Side-chain replacements in an antibody Fv against an H-type lectin domain

A methionine, with its flexible and greasy side chain, sat on one of the strands of this site, in the company of glutamates, a lysine and a loop bearing serines. The target was an H-type lectin domain-containing protein from Ignavibacteriota, possibly just one domain of it, and the binder was an antibody Fv. All structures and binding changes here were computed, and none was checked by measurement.

Target sequence: MHLSFILLLTLFSFTNFAQTTIISGSWSVNPVLAEYSLDKNNGDRNMMLEIKFDKPFEKTPEIILSVSQIDADKNSNIRYKAEALSVSKEGFIIKVRTWADSRIFSISGYWFAAAD

Starting Fv: VH: EVQLQQSGPELVQPGASVKISCKTSGYVFTNYTMHWVKQSHGKSLEWIGGIYLSKGSASYKQSFKDKATLTVDKSSSTAYMELNSLTSEDSAVYYCATRGYAYWGQGTLVTVSA VL: DILLTQSPAILSVSPGERVSFSCRASQSIEVSLHWFQQRINGSPRLLIEYTDTLLSGIPSRFSGSGSGTDFTLTINSVESEDIADYYCQQPFIFHTTFGSGTKLEIK

Structure prediction before any mutation:
């Protein structure tokens, strides 16, 4: 009769073992940034942002980027790539690039960082 | 074009403090970190710390946490590094750098006399 | 911290020769490695970011390659203006480190 209560307590202990830390934020690349180049009309061009976490992760996190806004010239194809570089427990770099004759007047989105 | 102009050389006594300035060309530099780097005579480069120019939040290499203080004055587009309790081991050229180390100041020589 | 070991300490070559600078990381940094030139009495100048991407205004005789732990900077035909110290850097935010440098001399 009393063994059932002990089993319940041990099962409850396992439910708190898995933890994932998720941090998120926004990013924006626009002509306020020094030497903004994505609005030129030729060549490979990029802008880089440094993202610092308010509190470091215990392990190097995984990064997911999203683009949520693009303002681009209607007279050319839209070409862009956003990627996370130099990922560490303390932060990472967002590289936003365009190429060829694309003209991007602004581009923004979100980032998510997660670790077990 | 981003330009970084640092304050001139400093000759100081042991135990003193020095404050080095790094003025940008007047561009808005939000979302950039201003980094500070030490180079002792004939030696490699050593990262001291960095400060987000928009928010004034700073991070330091552990060995410099009690040595250096980073600040920024947005109204003058100027970043500062103060070094305290100077010893001969602090004699070096100090650089500011930003935009992923693509732009560097000209360096500030600090000499701590014996 | 990630240690960057540069070799050799000194390279001495004639104008027009091809030279290579070596940088080895103590652990994998994937492609996160930058190369700098520093002329005497000058500030460091970023030549190459992320292993192989030349910055604007850098002569095409400079190139970079590698991944993981072994990285190379190459000048395919050395000119007299290339006399300088060359440093590698791993640019991880708040844990960045620099190599000890390689001095390039022209005979």
């Amino acid at each position: 009769m009393h063994l059932s209560f002990i089993l319940l307590l041990t099962l409850f202990s396992f439910t708190n073992f898995a933890q994932t830390t998720i941090i998120s934020g926004s990013w924006s690349v626009n002509p306020v940034l020094a030497e903004y180049s994505l609005d030129k009309n030729n060549g490979d061009r990029n802008m880089m942002l440094e993202i610092k976490f308010d509190k470091p992760f215990e392990k190097t996190p995984e990064i997911i980027l999203s683009v949520s806004q693009i303002d681009a010239d209607k007279n050319s194809n839209i070409r862009y790539k956003a990627e996370a570089l130099s990922v560490s427990k303390e932060g990472f770099i967002i590289k936003v690039r365009t190429w060829a004759d694309s003209r991007i007047f602004s581009i923004s989105g979100y980032w998510f960082a997660a670790a077990d | 074009e981003v330009q970084l102009q640092q304050s001139g050389p400093e000759l100081v006594q042991p135990g003193a403090s020095v404050k080095i300035s790094c003025k940008t060309s007047g561009y808005v530099f939000t979302n950039y970190t201003m980094h500070w780097v030490k180079q002792s005579h004939g030696k490699s480069l050593e990262w001291i710390g960095g400060i987000y120019l928009s928010k004034g939040s700073a991070s330091y290499k552990q060995s410099f946490k009690d040595k250096a203080t980073l600040t920024v004055d947005k109204s003058s587009s100027t970043a500062y590094m103060e070094l305290n309790s100077l010893t001969s081991e602090d004699s070096a050229v100090y650089y500011c750098a930003t935009r992923g180390y693509a732009y560097w100041g000209q360096g500030t020589l600090v000499t701590v006399s014996a | 911290d990630i240690l960057l070991t540069q070799s050799p300490a000194i390279l001495s070559v004639s104008p027009g020769e091809r030279v290579s600078f070596s940088c080895r990381a103590s652990q994998s940094i994937e492609v996160s490695l930058h190369w700098f030139q520093q002329r005497i009495n000058g500030s460091p100048r970023l030549l190459i970011e992320y292993t192989d991407t030349l910055l604007s205004g850098i002569p095409s005789r400079f190139s970079g390659s590698g991944s993981g732990t072994d990285f190379t900077l190459t000048i395919n035909s050395v000119e007299s203006e290339d006399i300088a110290d060359y440093y590698c850097q791993q640019p991880f935010i708040f844990h960045t480190t620099f190599g000890s440098g390689t001095k390039l001399e022209i005979k």

H: and L: mark the binder's heavy and light chains, and unprefixed residues belong to the target. Numbering is sequential along each chain. Each step made a replacement in the best design so far, called the reference.

In the starting model, the heavy chain met the loop around A34 and E35 and the strand carrying E50 and K52. The light chain lay against M48, L85, S86 and E90, also reaching E50 and K52.

The first step was H:K55→D, and this variant was predicted to bind more strongly than the reference. The CDR-H2 lysine had made no lasting contact, and the aspartate only grazed K52. However, H:S57 gained a hydrogen bond to K52, while H:Y32 bonded to the M48 backbone and settled against E50. Reversing a positive charge near a target lysine probably eased the loop's approach. The replacement was carried forward.

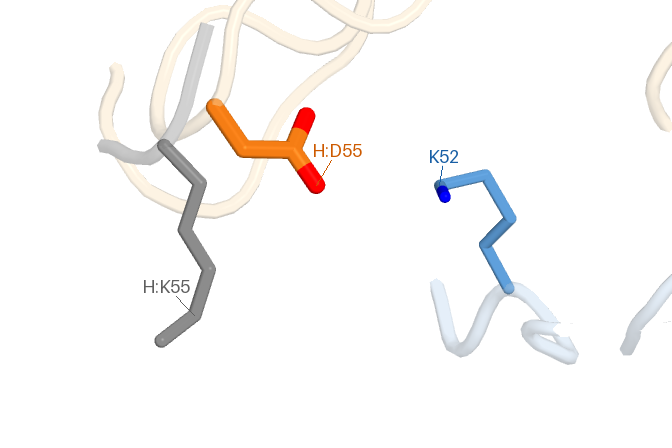
H:K55→D near K52, with the old side chain in gray, the new one in orange and the target's residues in blue. These views use one predicted model apiece and draw its polar contacts as dashes; the description keeps to bonds found in a majority of the models.

With L:Y50→L, the computed affinity was lower than that of the reference. This CDR-L2 tyrosine had rested on M48 and L85 and hydrogen-bonded to S86. Leucine kept the nonpolar contacts but had no hydroxyl to offer the serine, and H:Y32 also slipped off E50. New bonds from L:T53 to K95 and from H:R99 to the A34 backbone apparently did not compensate, and the tyrosine stayed.

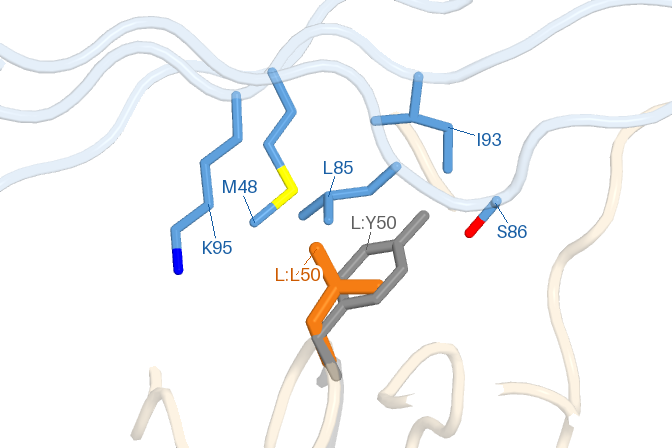
L:Y50→L with M48, L85, S86, I93 and K95.

Predicted affinity after L:I93→H stood far below that of the reference. The isoleucine, in CDR-L3, had lain against E90 and G91. The variant could not be placed reliably on the target, so its contacts were unknown. A flat, polar ring may have been a poor substitute for a branched hydrocarbon so close to the target's backbone.

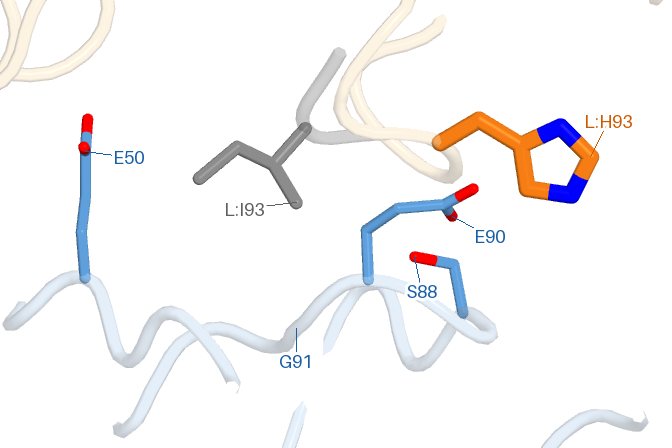
L:I93→H laid onto the earlier design's pose, with E50, S88, E90 and G91.

H:Y103→E was a probable impairment of predicted binding. The CDR-H3 tyrosine had both leaned on E35 and hydrogen-bonded to it, whereas the glutamate held no persistent contact. H:R99 came up against E35, and H:Y32 traded M48 and E50 for the A34 backbone. Putting an acid opposite another acid likely added repulsion to the loss of the ring.

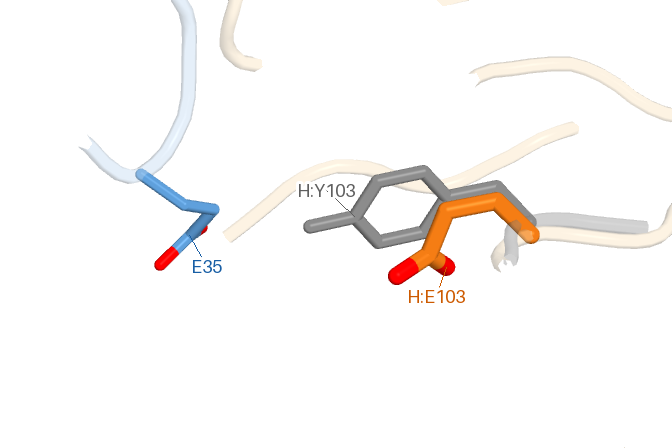
H:Y103→E beside E35.

The L:H95→P variant was predicted to bind far less strongly than the reference. The histidine had touched E90 and hydrogen-bonded to it, and with proline no dependable binding arrangement emerged. Proline cannot donate a hydrogen bond and also restricts the backbone, so either the missing bond or a reshaped CDR-L3 could have been responsible.

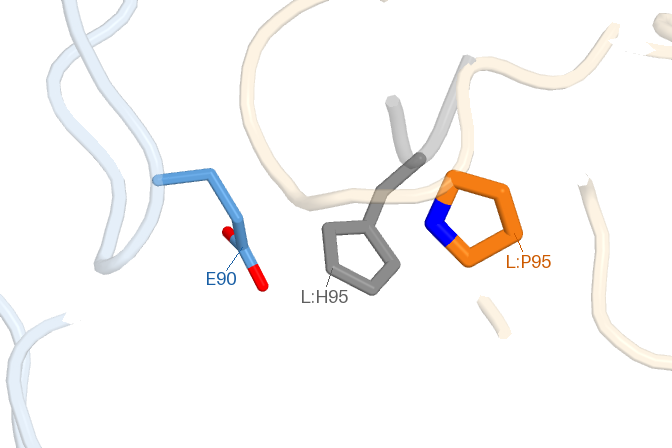
L:H95→P laid onto the earlier design's pose, with E90.

For L:F92→L, the modelled affinity was much higher than that of the reference. The phenylalanine had covered S86 and V87, and leucine kept only S86. The gains came around it: the backbone of L:P91 hydrogen-bonded to S86, L:I93 formed a backbone-to-backbone bond with that serine, and L:Y50 pressed against it. Meanwhile L:S32 lost its bond to S86, L:E49 left M48 and L:F94 left K52. The smaller side chain plausibly let CDR-L3 sit close enough for its main chain to engage. This design became the reference.

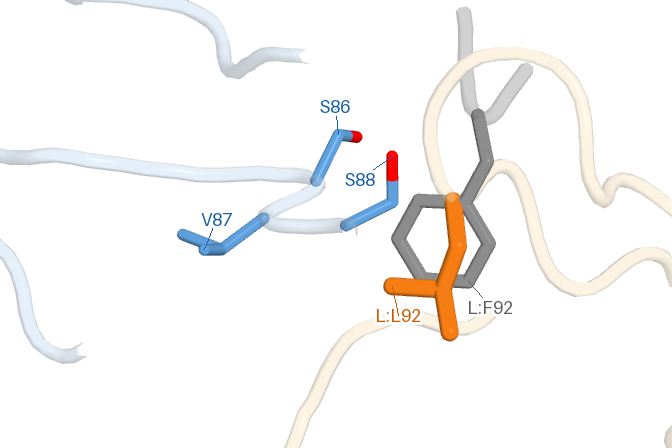
L:F92→L with S86, V87 and S88.

Expected affinity after H:Y32→R stood level with that of the reference. Arginine preserved this CDR-H1 position's hydrogen bond to the M48 backbone but gave up the ring's contact with E50. Next door, H:N31 gained a contact with L49 and a backbone bond with E50. The changes seemed to cancel, and the tyrosine was retained.

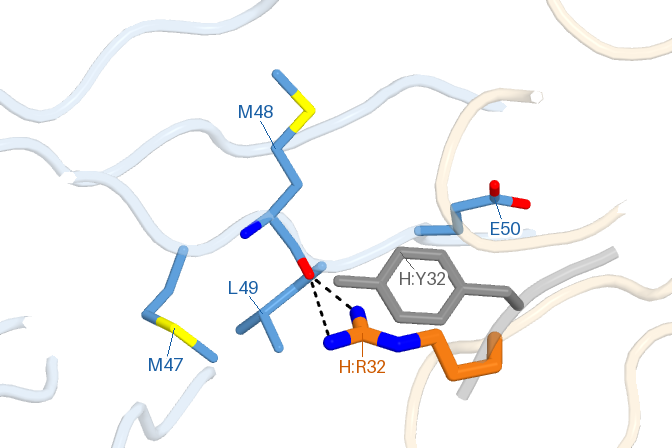
H:Y32→R along M47, M48, L49 and E50.

L:Y50→I came out as a severe impairment in the prediction. By then the tyrosine lay against L85 and S86, still bonded to the latter, and the isoleucine variant yielded no trustworthy complex. Like leucine, isoleucine lacks both ring and hydroxyl. Its branching next to the backbone may have made it an even more awkward fit, although the two were tried on different references.

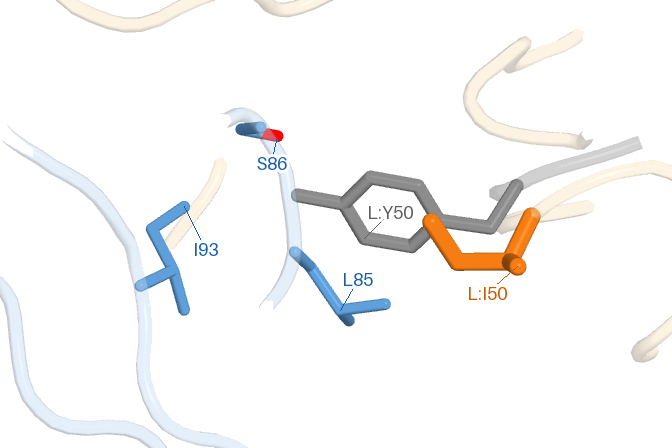
L:Y50→I with L85, S86 and I93.

The L:I93→T variant was expected to bind much more weakly than the reference. The isoleucine now nestled among S86, E90, G91, F92 and the target's own I93, with its backbone bonded to S86 and S88. With threonine, the binding mode was left unresolved. Threonine keeps the branching but is smaller and polar, so together with the histidine result this suggested a need for well-fitted nonpolar bulk.

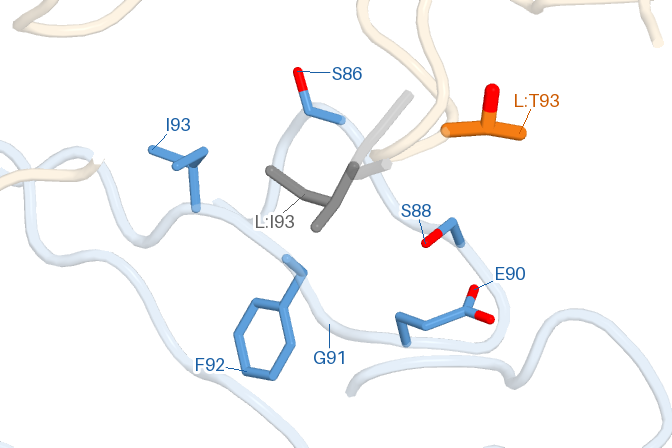
L:I93→T laid onto the earlier design's pose, with S86, S88, E90, G91, F92 and I93.

With L:P91→A, the computed affinity was far lower than that of the reference. The proline's contact had been a backbone hydrogen bond to S86, which alanine could in principle also make, yet the variant found no convincing placement. The contacts did not explain this, though a small side chain might have left CDR-L3 poorly supported.

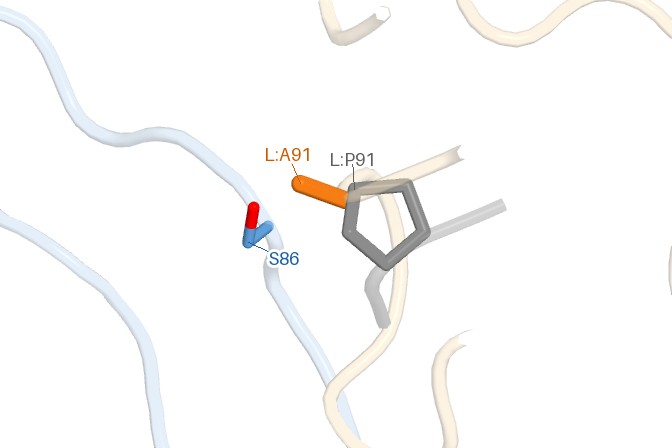
L:P91→A near S86.

Predicted affinity after L:P91→F stood above that of the reference. Phenylalanine kept the backbone bond to S86 and brought its ring against the target's I93. L:I93 reached E50 while losing its contact with S86 and its backbone bonds to S86 and S88, and L:F94 returned to K52. Set beside alanine, this suggested that the position needed side-chain volume more than proline's rigidity. The replacement was carried forward.

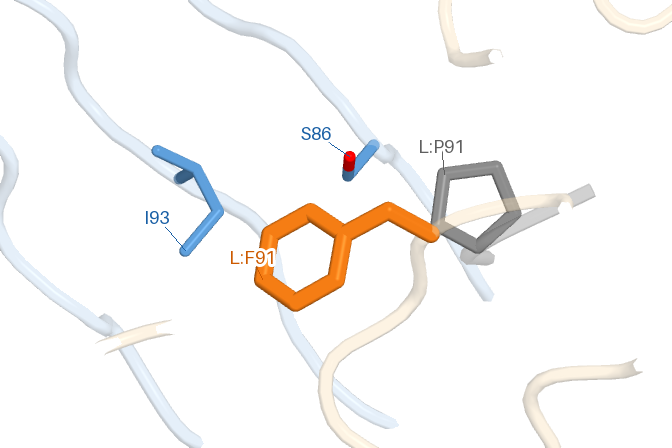
L:P91→F with S86 and I93.

H:N31→Q was a probable wash for predicted binding. The CDR-H1 asparagine had just brushed E50, and the longer glutamine brushed L33 as well, while H:Y27 lost touch with E35. Lengthening an amide at the rim apparently bought nothing, and the reference was unchanged.

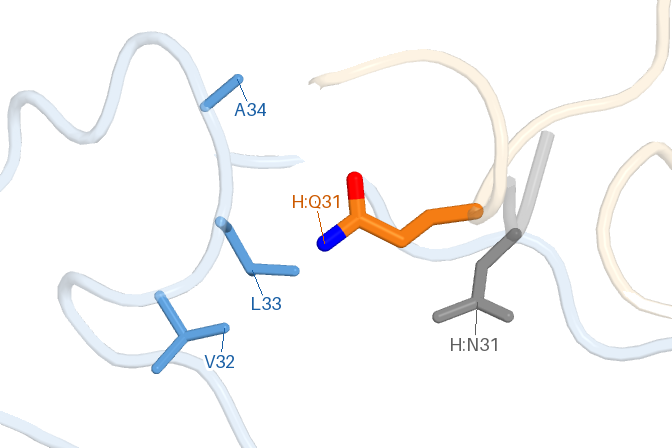
H:N31→Q near V32, L33 and A34.

The H:G100→A variant was modelled to bind about as strongly as the reference. This CDR-H3 glycine had been marginally in contact with E50. Alanine added a faint touch on M48, but H:Y32 stopped resting on that methionine. There seemed to be room for a methyl group without any net benefit, so glycine stayed.

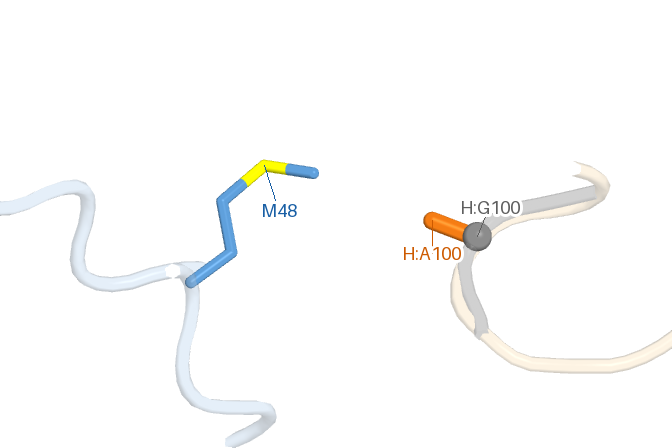
H:G100→A beside M48.

For L:T51→A, the expected affinity was essentially the same as that of the reference. Neither residue engaged the target consistently, and no other contacts changed. Although next to L:Y50 in CDR-L2, this position appeared to lie outside the interface, and the threonine was kept.

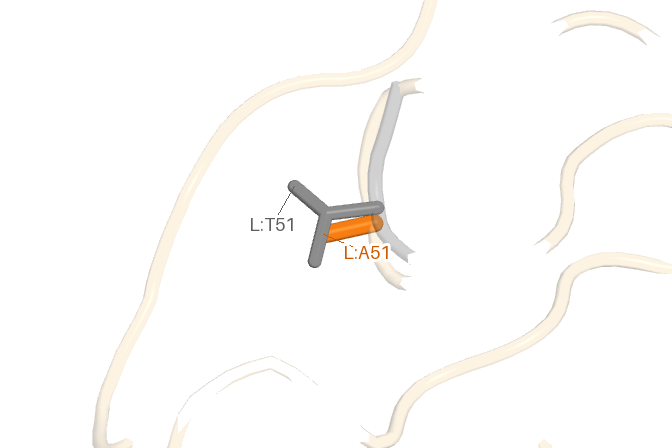
L:T51→A, with no target residue close enough to be drawn.

Computed affinity after L:F94→Q stood far below that of the reference. The phenylalanine had lain against K52 and E90, and the glutamine variant could not be positioned with any certainty. Charged residues still have hydrocarbon stems, and a broad ring probably covered these better than a flexible amide could.

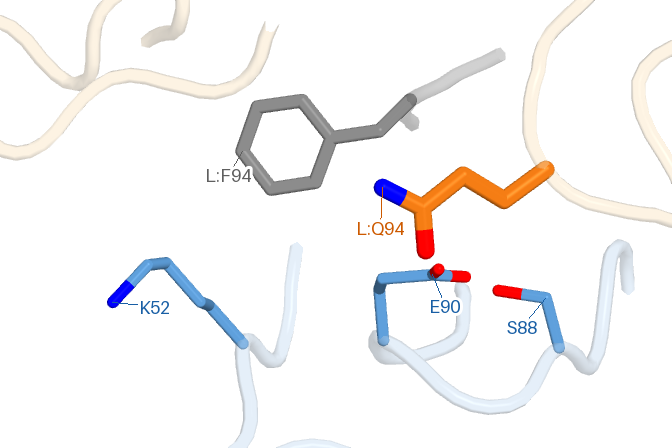
L:F94→Q laid onto the earlier design's pose, with K52, S88 and E90.

H:Y52→K was a likely impairment of modelled binding. The CDR-H2 tyrosine had rested on K52, whereas lysine hydrogen-bonded to the E50 backbone. H:S59 gained a bond to E90 and L:I93 recovered its backbone bonds, but L:I93 left F92 and H:Y32 left M48. The added bonds apparently did not repay the lost packing and a positive charge near K52, so the reference stood.

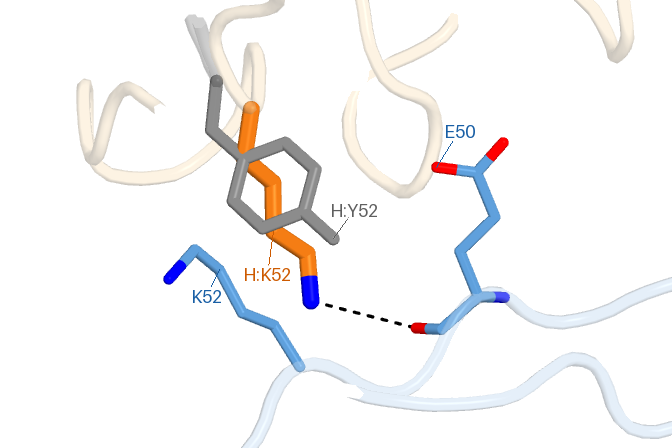
H:Y52→K with E50 and K52.

The best design overall was H:K55→D + L:F92→L + L:P91→F. It was predicted to bind far better than the starting Fv, with a confidently modelled interface.

Final Fv: VH: EVQLQQSGPELVQPGASVKISCKTSGYVFTNYTMHWVKQSHGKSLEWIGGIYLSDGSASYKQSFKDKATLTVDKSSSTAYMELNSLTSEDSAVYYCATRGYAYWGQGTLVTVSA VL: DILLTQSPAILSVSPGERVSFSCRASQSIEVSLHWFQQRINGSPRLLIEYTDTLLSGIPSRFSGSGSGTDFTLTINSVESEDIADYYCQQFLIFHTTFGSGTKLEIK

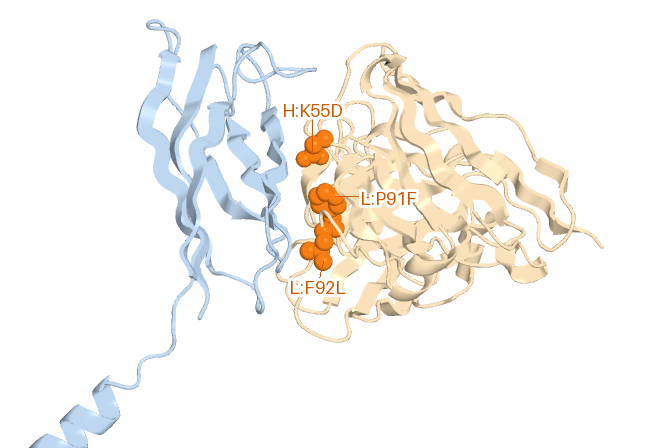
The whole final complex, with the target in pale blue, the binder in pale orange and the side chains that differ from the start as orange spheres.

The predictions favored a closely fitted, largely nonpolar CDR-L3 against the stretch from S86 to I93: an aromatic at L:91, leucine over phenylalanine at L:92, isoleucine at L:93 and phenylalanine at L:94 against K52 and E90. Histidine was preferred to proline at L:95, although it was not among the final model's contacts. Tyrosines suited L:50, which covered M48 and L85 while bonding to S86, H:103 at E35, and H:52 at K52. Aspartate was favored over lysine at H:55.

In the final model H:T33 also bonded to E50 and H:R99 formed a salt bridge with E35, though neither was varied. H:31, H:32, H:100 and L:51 tolerated the replacements tried without gaining from them. The predictions argued against like charges facing E35 or K52, aliphatic stand-ins for L:Y50, a small residue at L:91, and polar side chains at L:93 or L:94.